# Side-chain edits in a minibinder against a TetR family protein

The starting design is a 91-residue minibinder that lays two helices across a largely helical surface of its target, a TetR family transcriptional regulator C-terminal domain-containing protein from Streptomycetaceae.

Target sequence: MRRSPRCCTGSNWAALHWLALSDERVRTSLEAEYARWRSSFVLLFQCLAEERGSTADPVPLGEAFAAAVDGLAAIGSLDGTVDAERVLRTLLDALSAAV

Starting binder sequence: MSEEEEEEALIEKAEKKQLKNDKKFYEEYIKLMKKGREELVKALEEGASFEKLKEVVMPHFRELIELYKKMYKSVKEFERTLKEIREKFEE

The binder's first helix runs from target Leu16 past Leu30 and Trp37 to Cys47, and its second returns over target Leu92, Glu85 and Ala73. All structures and binding outcomes described here are computed, not measured.

## 1. Ile65→Met

Binder Ile65, in the second helix, rests against target Ala73 and Ser77. Methionine is predicted to be tolerated, but the starting design remains the incumbent, the best so far and the basis for further edits. The new side chain exchanges Ser77 for target Gly76, apparently an even trade.

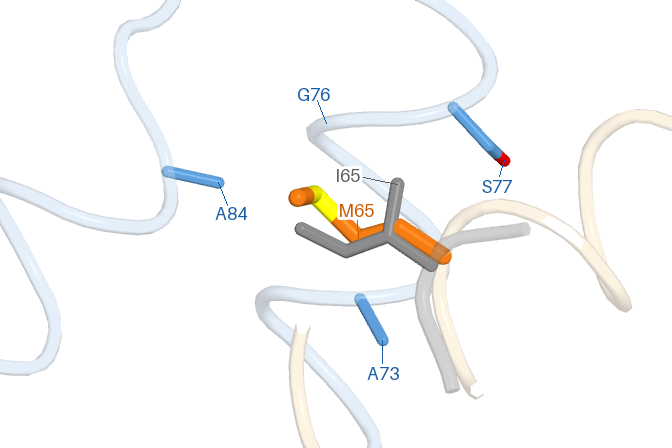
Ile65→Met, with the old side chain gray, the new one orange, and target Ala73, Gly76, Ser77 and Ala84 blue. Throughout, dashed lines are the polar contacts of just the one model drawn; the text follows the consensus of the predictions, so the two can differ.

## 2. Gln18→Tyr/Arg62→Lys/Tyr72→Phe

The original residues meet target Leu16, Glu85 and Leu78, respectively. Predicted affinity is essentially unchanged, and the incumbent stays. Tyrosine adds target Trp13, while lysine and phenylalanine preserve the salt bridge and packing, as their similar chemistry would suggest.

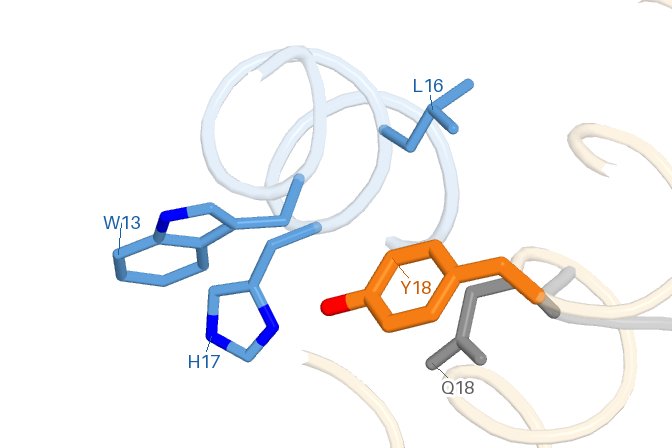
Gln18→Tyr beside target Trp13, Leu16 and His17.

## 3. Asp22→Glu/Leu44→Ile/Phe78→Leu

Binder Asp22 only grazes the target, Leu44 meets target Leu43, Leu44 and Cys47, and Phe78 meets target Trp13 and Leu16. The combination is predicted to be tolerated and is not retained. Isoleucine keeps the same partners, whereas position 78 loses its packing, which may be dispensable.

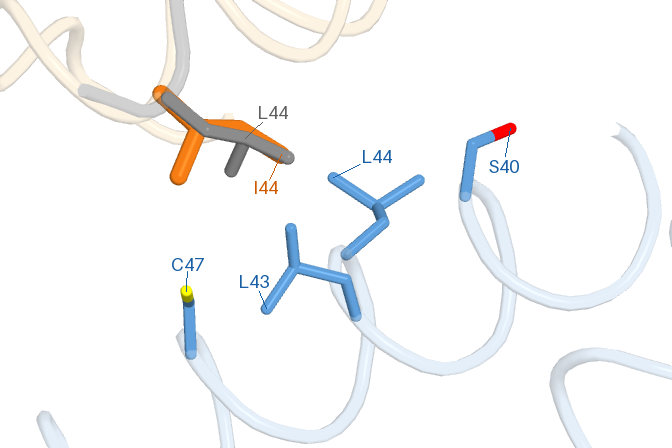
Leu44→Ile beside target Leu43, Leu44 and Cys47.

## 4. Met33→Leu

Binder Met33, in the first helix, lies against target Trp37. Predicted affinity is higher with leucine, and this design becomes the incumbent. Leucine touches target Glu33 and Tyr34 as well as Trp37, so its branched, less flexible side chain probably fills this site better.

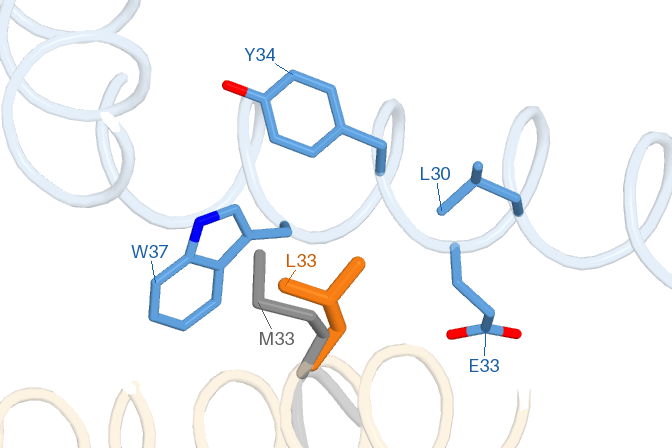
Met33→Leu among target Glu33, Tyr34 and Trp37.

## 5. Ile65→Phe/Met71→Ile/Tyr72→Asp

In the binder's second helix, Ile65 touches target Ala73 and Ser77, Met71 brushes target His17, and Tyr72 meets target Leu78. The set is predicted to be advantageous and joins the incumbent.

Phenylalanine adds target Gly76 and Ala84, isoleucine reaches target Asn12 and Leu16, and aspartate retains Leu78. A broad ring plausibly suits a patch of small residues, but no single edit can be credited.

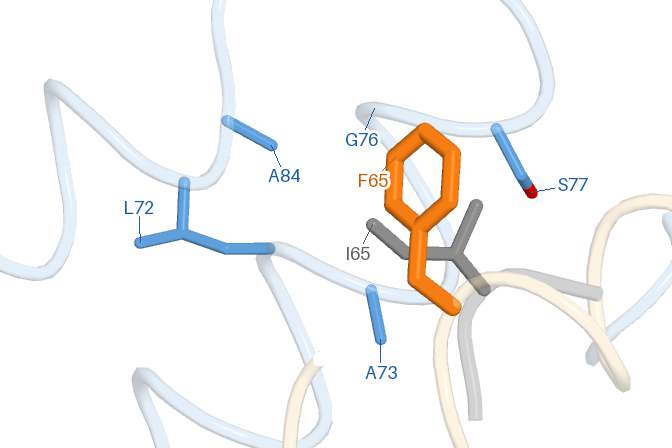
Ile65→Phe beside target Ala73, Gly76, Ser77 and Ala84.

## 6. Met58→Phe

Binder Met58 lies along target Glu85, Leu88 and Arg89. With phenylalanine, predicted affinity is lower. The ring additionally reaches target Leu92, but binder Val57 loses target Phe41 and Phe65, suggesting that the rigid bulk disturbs neighbouring packing.

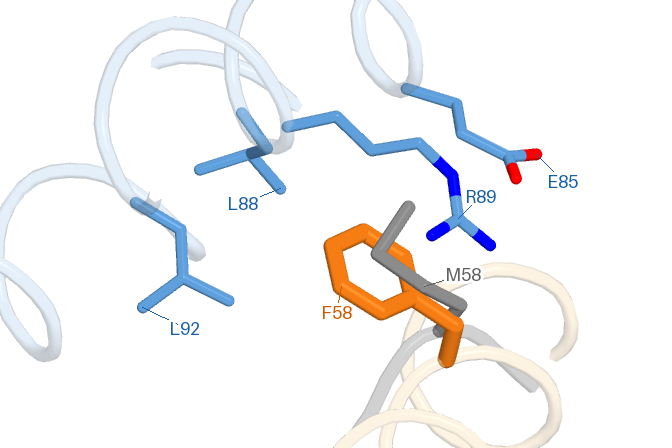
Met58→Phe beside target Glu85, Leu88, Arg89 and Leu92.

## 7. Ile30→Phe

Binder Ile30 sits against target Leu30 and Glu33. The edit is predicted to be severely damaging. Phenylalanine keeps only Glu33, probably because its ring cannot fit where isoleucine met the target leucine.

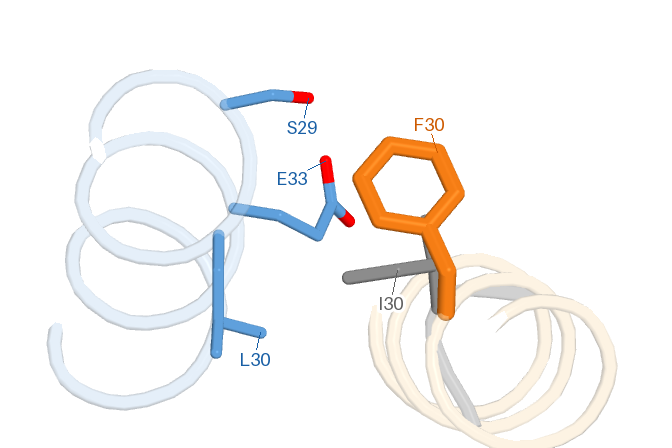
Ile30→Phe near target Ser29, Leu30 and Glu33.

## 8. Lys23→Tyr/Tyr29→His/Met58→Phe

Binder Lys23 touches target Leu19, while Tyr29 contacts target Leu16 and Leu30 and hydrogen-bonds to Asp70. Binder Met58 adjoins target Leu88. Predicted affinity is much lower than the incumbent's.

The new tyrosine gains a hydrogen bond to target Asp23, but histidine abandons Tyr29's partners for target Tyr34. That loss may compound the cost of Met58→Phe seen alone.

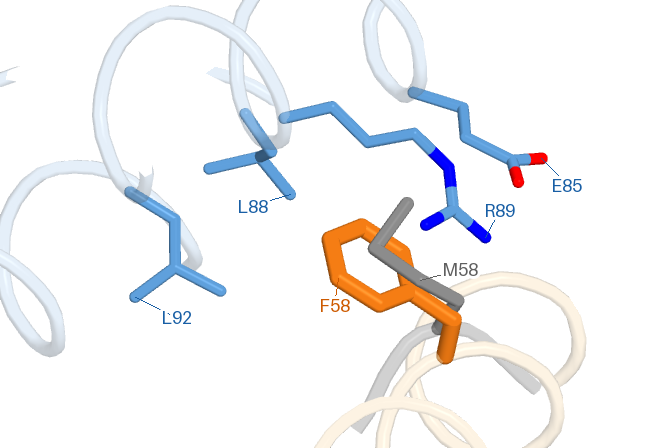
Met58→Phe with target Glu85, Leu88, Arg89 and Leu92.

## 9. Glu3→Pro/Glu15→Asp/Tyr29→His

Binder Glu3 has no stable contact, Glu15 forms a salt bridge with target Arg3, and Tyr29 links target Leu16, Leu30 and Asp70. Together the edits are predicted to be strongly damaging.

The shorter aspartate loses Arg3, and histidine bonds to target Tyr34 and Asp70 but misses Leu30. Keeping an Asp70 bond thus appears insufficient here, although proline might also disturb the helix.

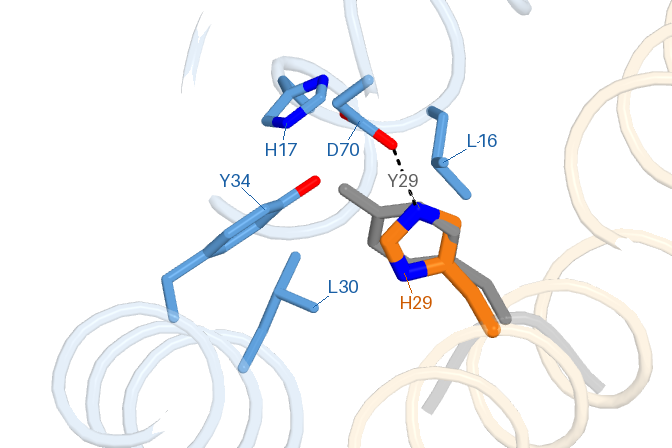
Tyr29→His among target Leu16, Leu30, Tyr34 and Asp70.

## 10. Gln18→Arg

In the incumbent, Gln18 touches target Arg6. Arginine leaves predicted affinity about level and is not kept. It contacts target Cys7 and hydrogen-bonds to the Cys8 backbone, so extra contacts near the target's N-terminus seem to add little.

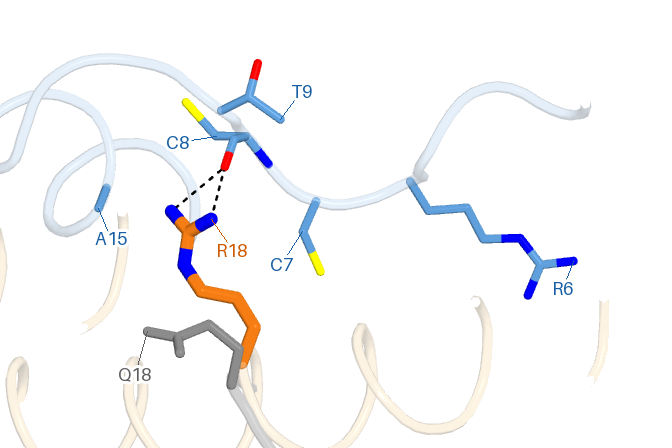
Gln18→Arg near target Arg6, Cys7 and Cys8.

## 11. Ile11→Val/Leu44→Gln/Leu82→Phe

Binder Ile11 skims target Arg3, Leu44 rests on target Leu43 and Cys47, and Leu82 has no persistent partner. Predicted affinity is far lower. Glutamine loses Cys47, and neither other new residue engages the target. A polar amide on a hydrophobic patch is a likely cause, though not isolated.

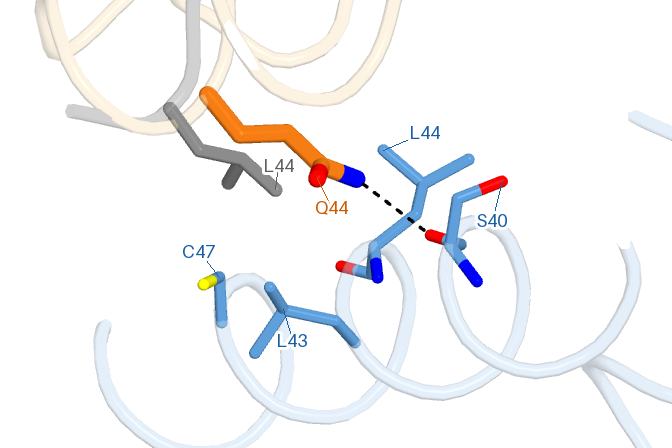
Leu44→Gln beside target Leu43, Leu44 and Cys47.

## 12. Ala48→Gly

Ala48, in the binder's connecting loop, scarcely reaches target Cys47 and Glu51. Glycine is predicted to be tolerated, leaving the incumbent in place. It still grazes Cys47, and the missing methyl group presumably contributed little.

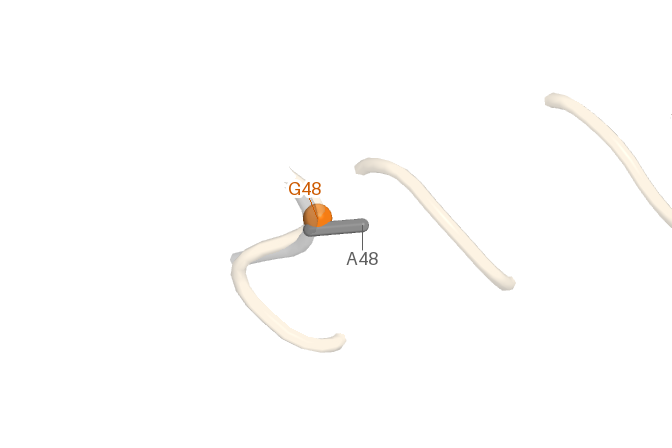
Ala48→Gly, with no target residue near enough to draw.

## 13. Tyr68→Gln

Binder Tyr68 nestles among target Asn12, Trp13, Leu16, Ala73 and Ala74 and hydrogen-bonds to Asp70. Its replacement is predicted to be highly damaging. Glutamine retains only Ala73, the binder shifts, and binder Tyr29 also loses its Asp70 bond. The ring and hydroxyl probably anchor the binder's position.

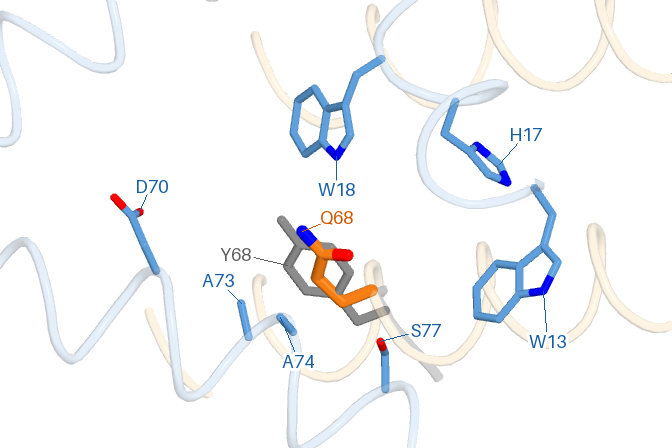
Tyr68→Gln among target Trp13, Asp70, Ala73 and Ala74.

## 14. Tyr26→Ile/Phe61→Tyr/Arg62→Tyr

Binder Tyr26 touches target Leu30 and bonds to the Val26 backbone, Phe61 occupies a patch including target Val69, Leu72 and Leu88, and Arg62 pairs with target Glu85. Predicted affinity is lower.

Isoleucine loses Leu30 and the backbone bond, Tyr61 loses Val69, and Tyr62 replaces the salt bridge with a hydrogen bond. Any of these could contribute.

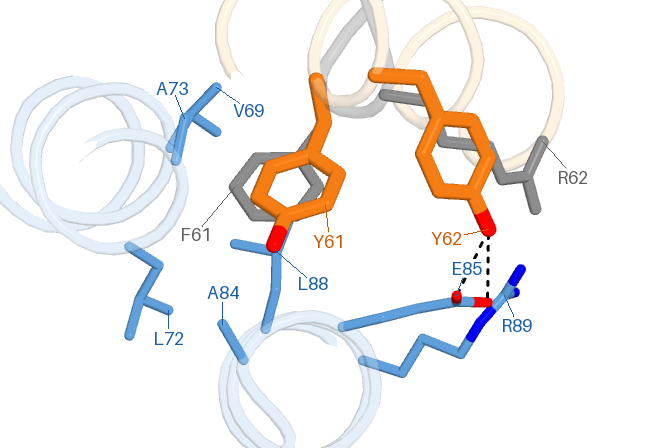
Phe61→Tyr/Arg62→Tyr beside target Val69, Leu72, Glu85 and Leu88.

## 15. Ile11→Leu/Ile30→Ser/Arg62→Asp

Binder Ile11 brushes target Arg3, Ile30 meets target Leu30 and Glu33, and Arg62 pairs with target Glu85. The variant has much lower predicted affinity. Leucine makes no lasting contact, serine hardly reaches Glu33, and aspartate puts negative charge beside Glu85. Lost packing and repulsion are both plausible causes.

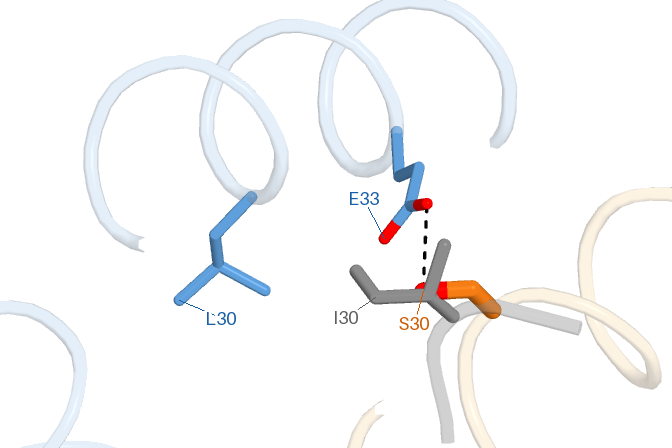
Ile30→Ser opposite target Leu30 and Glu33.

## 16. Leu33→Thr

The incumbent's Leu33 lies against target Tyr34 and Trp37. Threonine is predicted to be very damaging. It only skims target Glu33 and Trp37, and is probably too short and polar for this aromatic site.

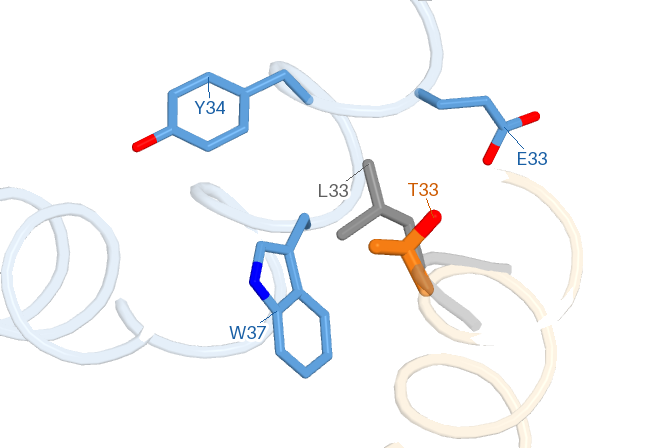
Leu33→Thr beside target Glu33, Tyr34 and Trp37.

## 17. Leu19→Tyr/Ser49→Asn/Phe50→His

Binder Leu19 touches target Trp18, Ser49 grazes target Glu51, and Phe50 covers target Leu44, Leu48 and Ser96. Predicted affinity is sharply lower.

Tyrosine adds target Leu19, and asparagine has no stable partner. Histidine touches target Leu92 and bonds to Ser96 but leaves Leu44 and Leu48, a loss of hydrophobic packing that may explain the drop.

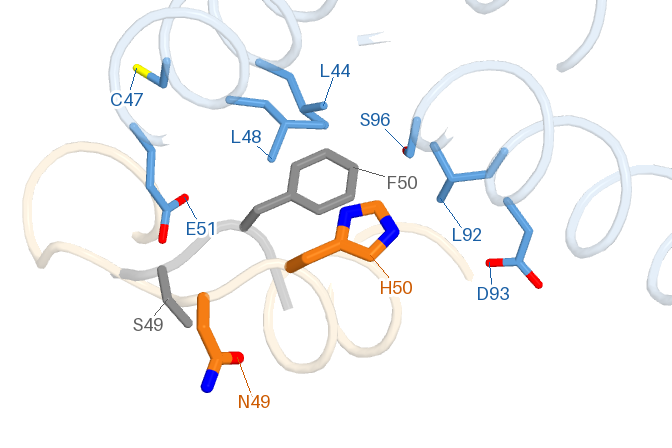
Ser49→Asn/Phe50→His near target Leu44, Leu48, Leu92 and Ser96.

## 18. Met58→Ile/Phe78→Tyr/Glu79→Met

Binder Met58 contacts target Glu85, Leu88 and Arg89, while Phe78 brushes target Arg6 and Glu79 brushes target Thr9 and Gly10. The edits are predicted to be tolerated and are not adopted. Isoleucine gives up Leu88 and the other two disengage, suggesting that these contacts matter little.

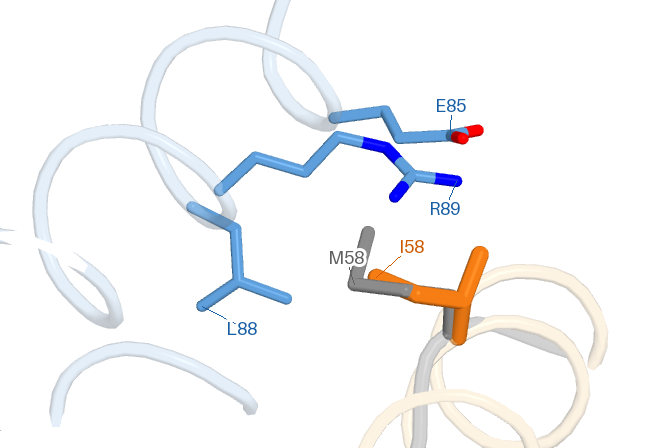
Met58→Ile beside target Glu85, Leu88 and Arg89.

## The final design and the target's preferences

The best design comes from trial 5. It carries Met33→Leu/Ile65→Phe/Met71→Ile/Tyr72→Asp, its interface is confidently modelled, and its predicted affinity is higher than the starting design's.

Final binder sequence: MSEEEEEEALIEKAEKKQLKNDKKFYEEYIKLLKKGREELVKALEEGASFEKLKEVVMPHFRELFELYKKIDKSVKEFERTLKEIREKFEE

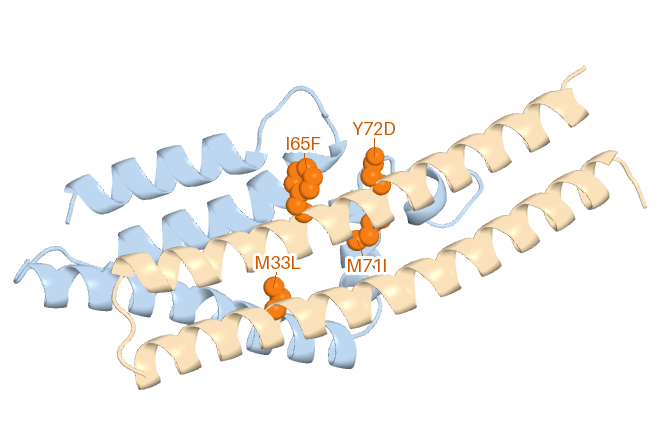
The final complex, with the target pale blue, the binder pale orange and the altered side chains as orange spheres.

On the binder's first helix, the predictions favor medium aliphatic side chains: isoleucine at 30 against target Leu30, and leucine at 33 against target Tyr34 and Trp37. On the second, they favor tyrosine at 68, which combines broad packing with a hydrogen bond to target Asp70.

Combined edits give less certain support to tyrosines at binder positions 26 and 29, leucine or isoleucine at 44, phenylalanines at 50 and 61, and a positive charge at 62 facing target Glu85. Binder Phe65, Ile71 and Asp72 are favored as a group.

The predictions argue against phenylalanine at 30 or 58, small or polar replacements at the hydrophobic anchors, and probably an acid at 62. Extra contacts alone are a poor guide, since a side chain must also fit without displacing its neighbours.